A cysteine from the heme-attachment motif is the landmark of this site, a mostly helical surface on a cytochrome c from Alcaligenaceae. The binder is a 126-residue nanobody (VHH).

Target sequence: MRKFGTLALAGALLAGLSLPGHAQFRDPQAAVKYRASTMVLLGAHFGRLAPVARKEAPFEQAAVQANVDVVKMLADLPWAAYAPGYEGGEARGDVWTNRDGFRKATEGFQAAVRQLDDAAQAGDFDAFRVAFGKVGQSCKACHDAFRVKK

Starting nanobody: EVQLQASGGGLVQAGGSLRLSCAASGRTDSIDAMAWFRQAPGKEREFVTAINLFFSIPSYTDSVKGRFTISRDNAKNTVYLEMNSLKPEDTAVYYCATSTKFDLFTLDESDVYDYWGQGTQVTVSS

Here is the predicted structure of the unmutated complex.
């Protein structure tokens, strides 16, 4: 009797433990929506810096920092939604067949965002413009390599 | 290799509205920005607005801010210019243009743009 009940409980516990991917995203379409939505927010907050970077608006450090803080937070979010099994949306298959290239592109983007944050915190407008350009170029480089063209 | 068709111009009274469109065809996969310029009789062509297609970030010349809105339709390779509160000084031929250069800083410069449409006339009467 004890051996039978122990095997049943062990089996139920293993079957009842969802894989971490199931806990985070219910299906591939949920992952697609999550990462697409993150990219929309990232583009919006990064884009609000563009008039400042173009010298069309004054470099007000606190306002710039507020947007940079959001960009920095968002720079860490979408990548879990590109795990194996979440193919689809605007992402090319290369995201999954070239994992090293994708990782290099995302790390390059995150490094550029840290440089942007450093410049904003320092109040260094020249460094801010350089870093803004680098973030923009890293976004385009990743999308050229890994986003479906339309 | 890129063809641009501008349309939607016409005659309108001051205070009125118009919507211009610019449809791109041909090799559109390398276009990074689209813009509207205008040229009044006897004047040089001047920047009106542009949009970076990657970020959908618009830029406007000061005289049109708050009155004009640039937008895009990704599926059709088309940009639109909604022109509100039109003034007689907005009277011009409006040209659309495209650039293959990824640049976030100098989209107001005409030499950035590789391809130009034939233009559409906007006439604003007093």
């Amino acid at each position: 009797m004890r051996k039978f009940g122990t095997l049943a409980l062990a089996g139920a516990l293993l079957a009842g433990l969802s894989l971490p991917g199931h806990a985070q995203f219910r299906d591939p379409q949920a992952a697609v929506k999550y990462r697409a939505s993150t990219m929309v927010l990232l583009g919006a907050h990064f884009g609000r810096l563009a008039p400042v970077a173009r010298k069309e608006a004054p470099f007000e450090q606190a306002a710039v920092q507020a947007n940079v803080d959001v960009v920095k937070m968002l720079a860490d979010l979408p990548w879990a939604a590109y795990a194996p099994g979440y193919e689809g949306g605007e992402a090319r298959g290369d995201v999954w067949t070239n994992r090293d290239g994708f990782r290099k592109a995302t790390e390059g983007f995150q490094a550029a965002v840290r440089q942007l944050d450093d410049a904003a915190q320092a109040g260094d407008f020249d460094a801010f413009r350089v870093a803004f350009g680098k973030v923009g170029q890293s976004c385009k480089a990743c999308h050229d390599a890994f986003r479906v063209k339309k | 290799e890129v063809q641009l068709q501008a349309s939607g111009g016409g005659l309108v009274q001051a205070g009125g509205s118009l919507r211009l469109s610019c449809a791109a065809s041909g090799r559109t996969d390398s276009i990074d920005a689209m813009a509207w310029f205008r040229q009044a009789p006897g004047k040089e062509r001047e920047f009106v607005t542009a949009i970076n297609l990657f970020f959908s970030i618009p830029s406007y010349t000061d005289s049109v801010k708050g009155r004009f809105t640039i937008s895009r339709d990704n599926a059709k390779n088309t940009v639109y210019l909604e022109m509100n509160s039109l003034k007689p000084e907005d009277t011009a031929v409006y040209y659309c243009a495209t650039s293959t250069k990824f640049d976030l800083f100098t989209l107001d410069e005409s030499d950035v743009y590789d391809y130009w449409g034939q233009g559409t006339q906007v006439t604003v009467s007093s």

Residues are numbered sequentially along each chain, not by an antibody scheme. Every structure and outcome here is computed, with each design judged at its predicted interface, and none is measured. Each round makes one or more swaps in the parent sequence, meaning the best design up to that point. The starting nanobody has no reliably predicted position on the target.

Round 1 makes the swap F102Y in the binder's CDR3, and predicted affinity is lower. Tyrosine adds a hydroxyl to the tip of the ring, but neither version settles into a dependable pose, so no contact explains the loss. F102 stays.

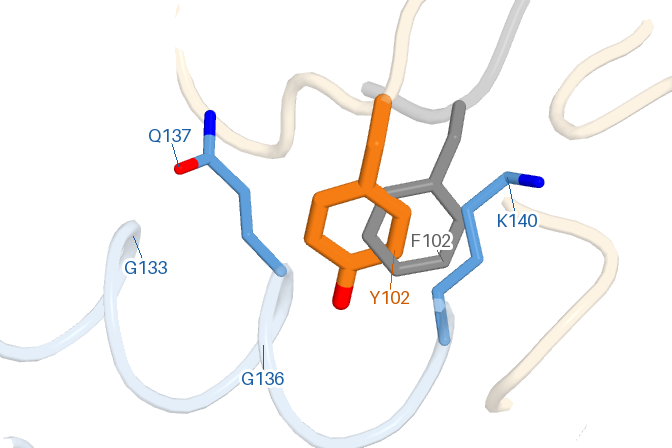
F102Y near target G133, G136, Q137 and K140, with the old side chain in gray, the new one in orange and target residues in blue. These views use one predicted model apiece and draw its polar contacts as dashes; the discussion ignores those that don't recur across predictions.

In round 2, L104R in CDR3 lowers predicted affinity. A compact hydrophobic side chain becomes a long, positively charged one. With the binder's placement uncertain before and after, the cause remains open, and L104 is retained.

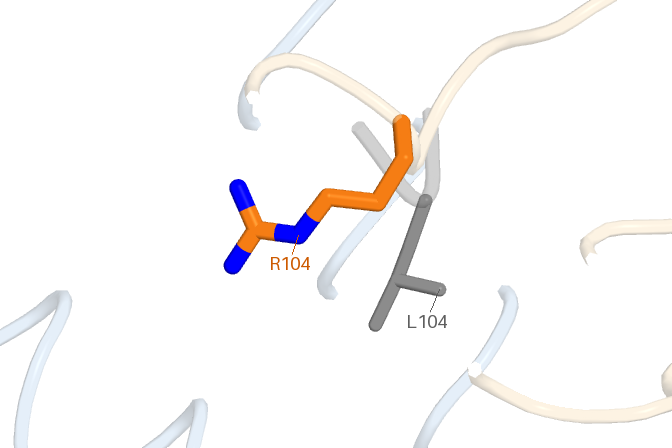
L104R, with the old binder laid onto the new pose and no target residue near enough to draw.

Round 3 tries F102L in CDR3, and predicted affinity again falls below that of the parent sequence. Leucine keeps the position hydrophobic but gives up the flat ring. Greasiness alone may therefore be insufficient here, although there is no trustworthy pose to check that against. The swap is dropped.

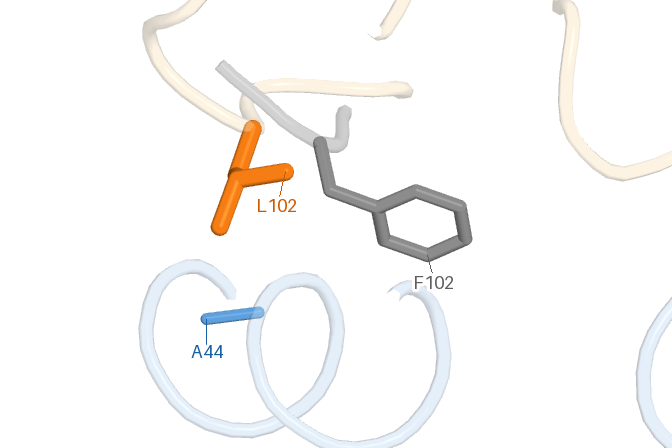
F102L near target A44, with the old binder laid onto the new pose.

F54Y, in CDR2, gives a lower predicted affinity in round 4. The only chemical difference is a polar hydroxyl on the ring. The complex is still too uncertain to show what that group meets, and the starting design remains the parent sequence.

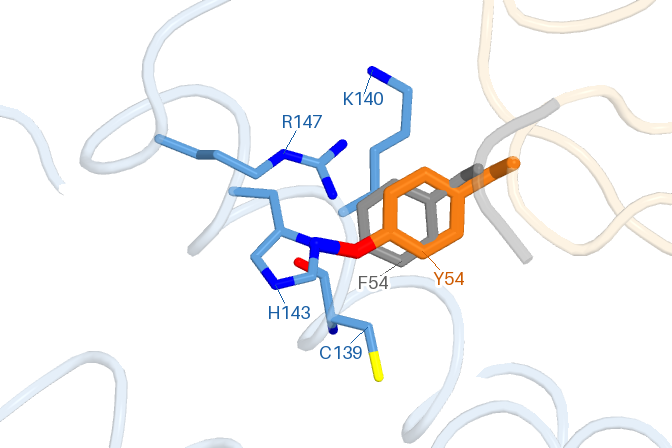
F54Y beside target C139, K140, H143 and R147.

Round 5 brings D32E to CDR1, and predicted affinity is higher. The nanobody now takes up a defined position, in which its E32 forms a salt bridge with target K140. Glutamate carries the same charge as aspartate on a side chain one carbon longer, which may present that charge better to the lysine. Without a reliable earlier pose, however, the gain cannot be assigned to the bridge alone. E32 is carried forward.

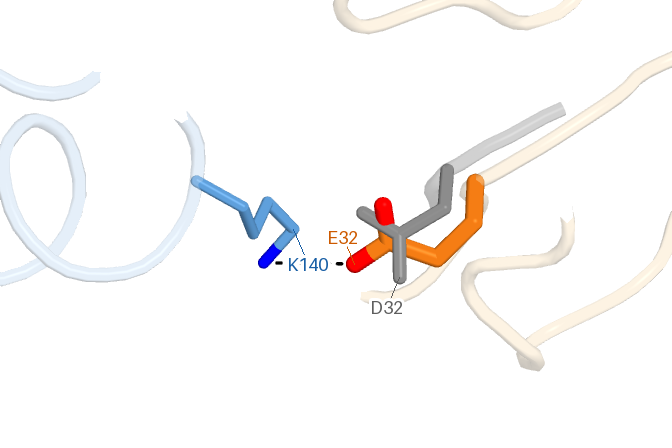
D32E beside target K140.

With F105L in CDR3, round 6 raises predicted affinity. The binder's F105 lies against target A53, R129, F132 and G133, whereas L105 keeps only A53 and F132. Elsewhere, binder S59 comes to rest on target R54, and binder L104 on target F46. The smaller side chain plausibly lets the surrounding loops seat better, even though it touches less of the target itself. L105 joins the parent sequence.

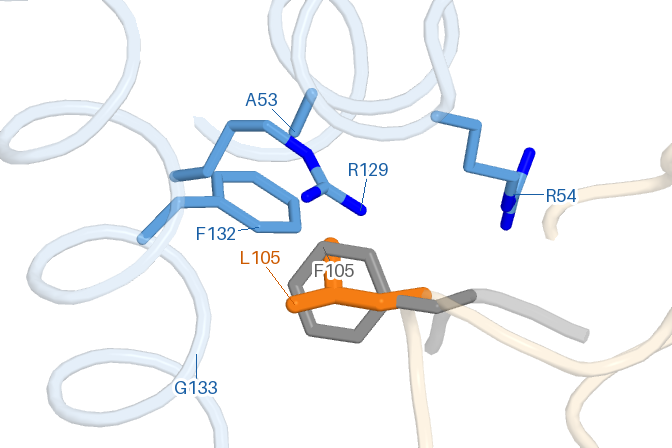
F105L among target A53, R54, R129, F132 and G133.

Round 7 combines swaps in CDR2 and CDR3, F54L/L105Y, and predicted affinity is far lower. In the parent sequence, F54 presses against target C139, K140 and H143, and L105 against target A53 and F132. The variant can no longer be placed reliably. Removing a ring at 54, restoring bulk at 105, or both could be responsible, and neither swap is kept.

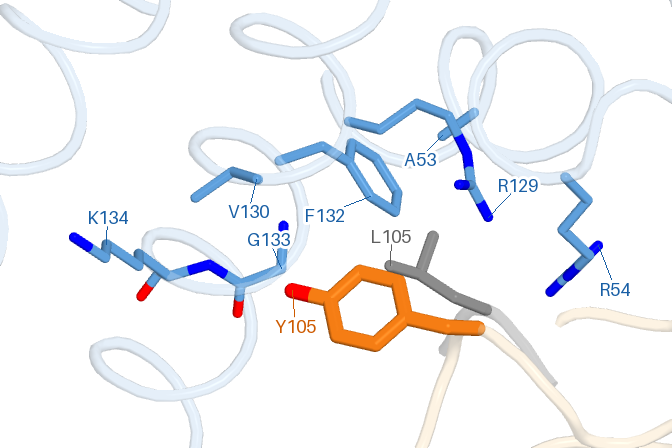
L105Y laid onto the earlier design's pose, with target A53, R54, R129, V130, F132, G133 and K134.

S56N in CDR2 leaves predicted affinity about the same in round 8. Neither serine nor asparagine makes a lasting contact with the target, so exchanging one small polar group for another probably has little to act on. The parent sequence keeps S56.

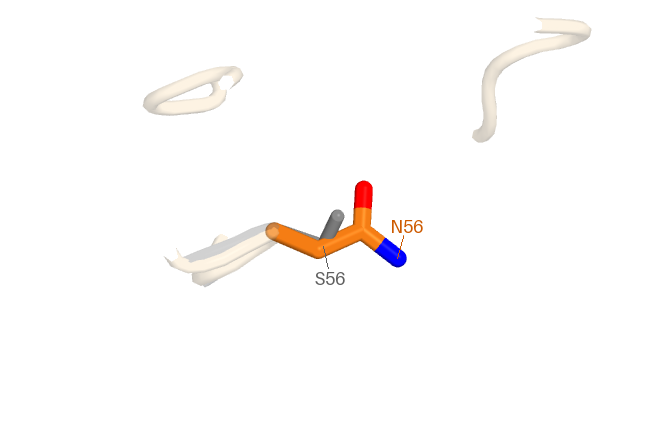
S56N, with no target residue close enough to be shown.

Round 9 tests F102H in CDR3, and predicted affinity drops sharply. The binder's F102 rests on target G136, Q137 and K140, a stretch of helix where the glycine leaves room for a flat ring. With histidine, the defined pose is lost. A smaller, more polar ring probably covers this surface poorly. Together with the tyrosine and leucine results, this suggests that the position needs a side chain that is both aromatic and nonpolar, and F102 stays.

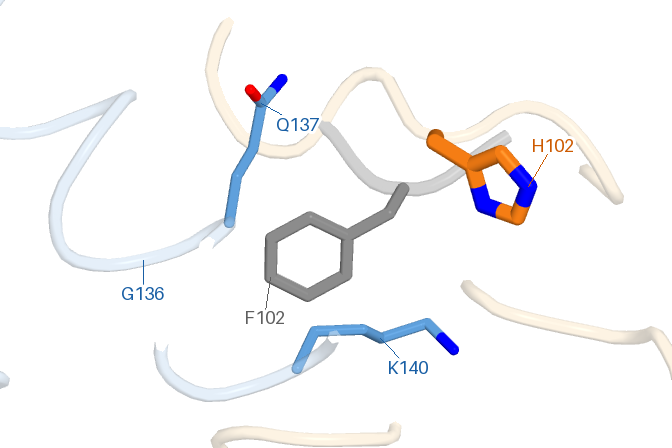
F102H laid onto the earlier design's pose, with target G136, Q137 and K140.

In round 10 the swap is I57L in CDR2, and predicted affinity comes out higher. Isoleucine contacts target G47 and A50, while leucine in this model contacts only G47, so the contacts do not account for the gain. Moving the branch point away from the backbone may simply fit this shallow patch of small residues better. L57 is adopted.

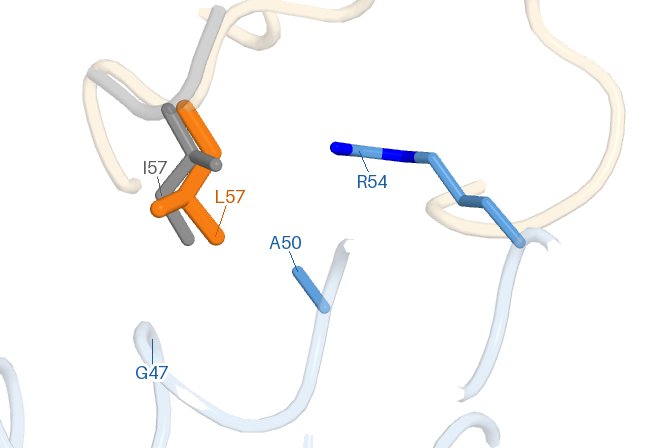
I57L near target G47, A50 and R54.

Round 11 makes P58A in CDR2, with essentially no change in predicted affinity. Both proline and alanine hydrogen-bond to target R54 through the backbone. An interaction made by the main chain can survive a change of side chain, which probably explains the tolerance. P58 remains in the parent sequence.

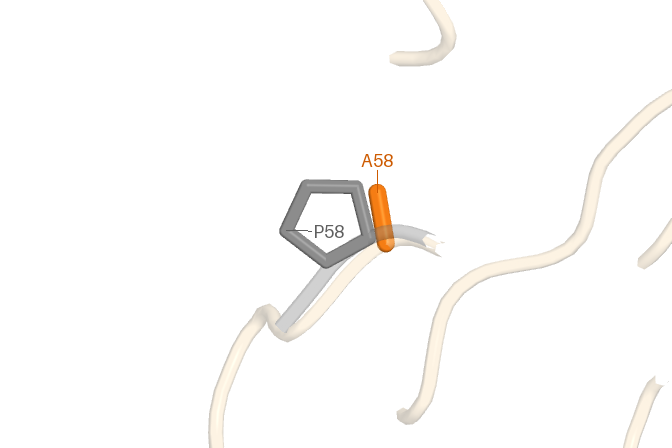
P58A, with no target residue near enough to be drawn.

Round 12 pairs swaps in CDR2 and CDR3, N52Q/L107P, and predicted affinity rises. Binder N52 has no consistent partner on the target, while Q52 grazes target R54. At binder position 107, leucine only brushes that arginine, and proline sits firmly against it. Binder E32 also gains packing against target K140, while binder S59 loses its packing against R54. Proline may stiffen CDR3 and give the arginine a compact surface to lie on, but the contributions of the two swaps cannot be separated. Both are carried forward.

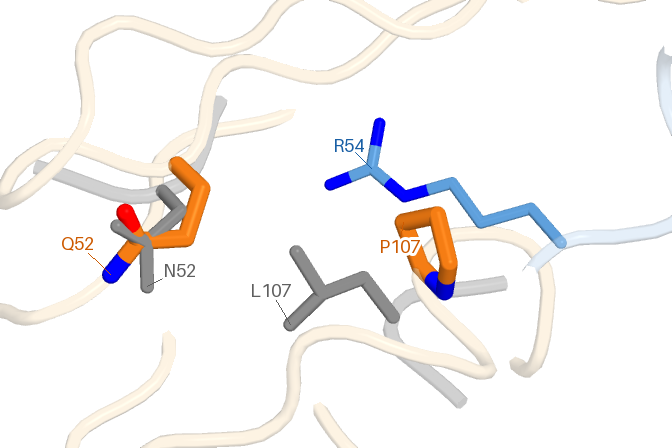
N52Q/L107P beside target R54.

F54L/D111F, in CDR2 and CDR3, makes predicted affinity much lower in round 13. Before the swaps, binder F54 covers target C139, K140 and H143, and binder D111 has no stable contact. Afterwards there is no dependable pose. Because F54L also appears in round 7, suspicion falls on the missing ring. It is not tested alone, though, and trading a charge for a large hydrophobic group at 111 could disturb CDR3 as well. The parent sequence is unchanged.

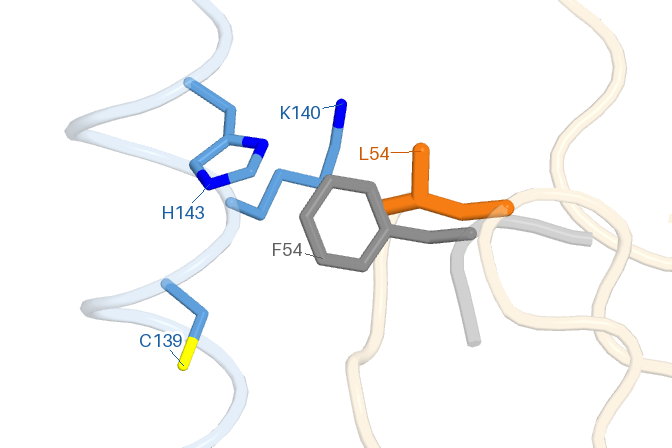
F54L laid onto the earlier design's pose, with target C139, K140 and H143.

Round 14 introduces E32N/L104I in CDR1 and CDR3, and predicted affinity holds roughly level. Binder E32 both packs against target K140 and forms a salt bridge with it, whereas N32 makes only glancing contact. Binder I104 preserves leucine's packing with target F46 and F132 and its backbone hydrogen bond to target R54, and it adds target G133. A loss at one position may offset a gain at the other, or both may matter little. The salt bridge is apparently dispensable in this combination, but E32 and L104 stay.

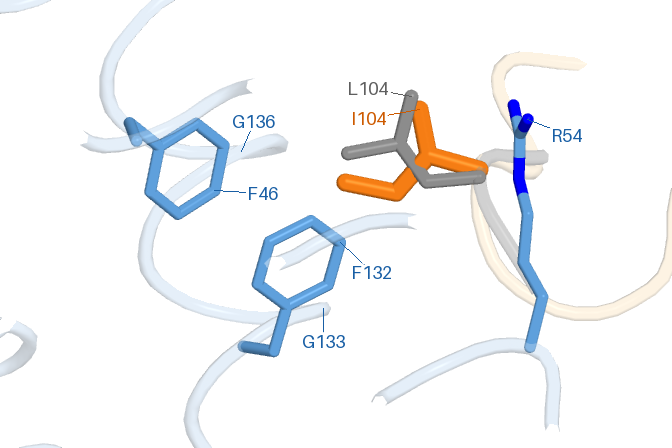
L104I among target F46, R54, F132, G133 and G136.

In round 15, F55Y in CDR2 sends predicted affinity far lower. The binder's F55 nestles against target F46, G136 and C139, and the tyrosine variant has no well-defined placement. The likely reason is that this largely nonpolar recess offers the added hydroxyl neither space nor a good hydrogen-bond partner. F55 is retained.

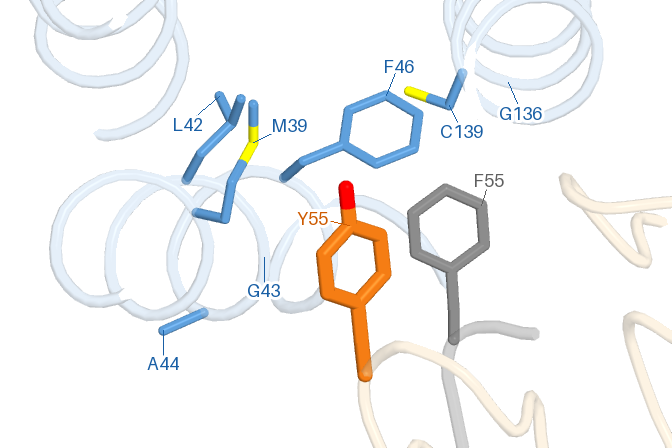
F55Y laid onto the earlier design's pose, with target M39, L42, G43, A44, F46, G136 and C139.

Round 16 tries L105W in CDR3, and the result is a large fall in predicted affinity. Leucine fits against target A53 and F132, while tryptophan leaves the binder without a reliable pose. Excess bulk is a reasonable inference, since leucine also outperforms phenylalanine here and the double swap containing tyrosine fares badly. L105 stays.

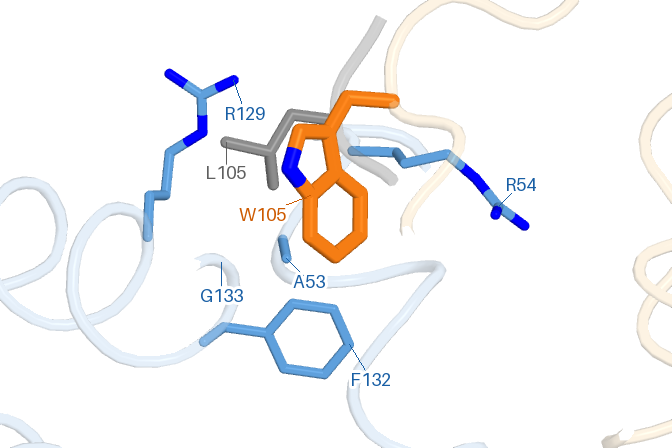
L105W among target A53, R54, R129, F132 and G133.

The best design overall is the one from round 12, which differs from the start by D32E/N52Q/I57L/F105L/L107P. Its predicted affinity is far higher than that of the starting nanobody, and its interface is modelled with confidence.

Final sequence: EVQLQASGGGLVQAGGSLRLSCAASGRTDSIEAMAWFRQAPGKEREFVTAIQLFFSLPSYTDSVKGRFTISRDNAKNTVYLEMNSLKPEDTAVYYCATSTKFDLLTPDESDVYDYWGQGTQVTVSS

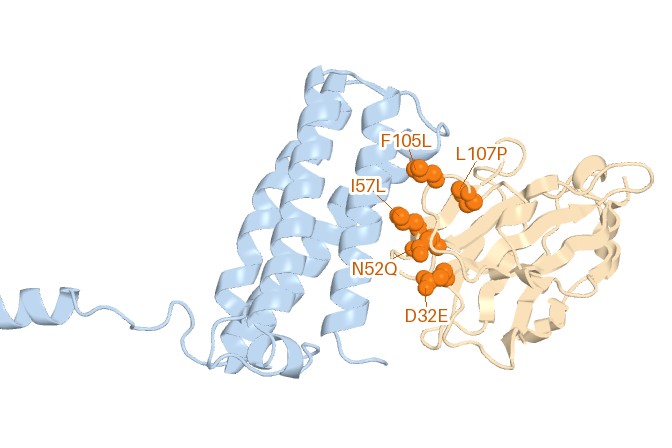
The whole final complex, with the target in pale blue, the binder in pale orange and the side chains that differ from the start as orange spheres.

Against this target, the predictions favor a hydrophobic face built from CDR2 and CDR3, with phenylalanine at binder positions 54, 55 and 102. F54 covers target C139, K140 and H143, F55 meets target F46, G136 and C139, and F102 lies along target G136, Q137 and K140. Beside these rings, they favor medium-sized aliphatic side chains. Binder L57 sits over target G47 and, in the final model, A50. Binder L104 meets target F46 and F132, with isoleucine a possible alternative, and binder L105 meets target A53 and F132.

Around that core, glutamate is preferred to aspartate at binder position 32, facing target K140, although asparagine is tolerated alongside L104I. Target R54 hydrogen-bonds to the binder's backbone at 58 and 104 and packs against binder P107, which is favored together with Q52. Binder S59 adds a hydrogen bond to target E56, and binder positions 56 and 58 accept the modest swaps tried there. The predictions argue against adding a hydroxyl to any of the interface phenylalanines, against histidine or leucine at 102, arginine at 104 and aromatic bulk at 105, and probably against giving up the ring at 54.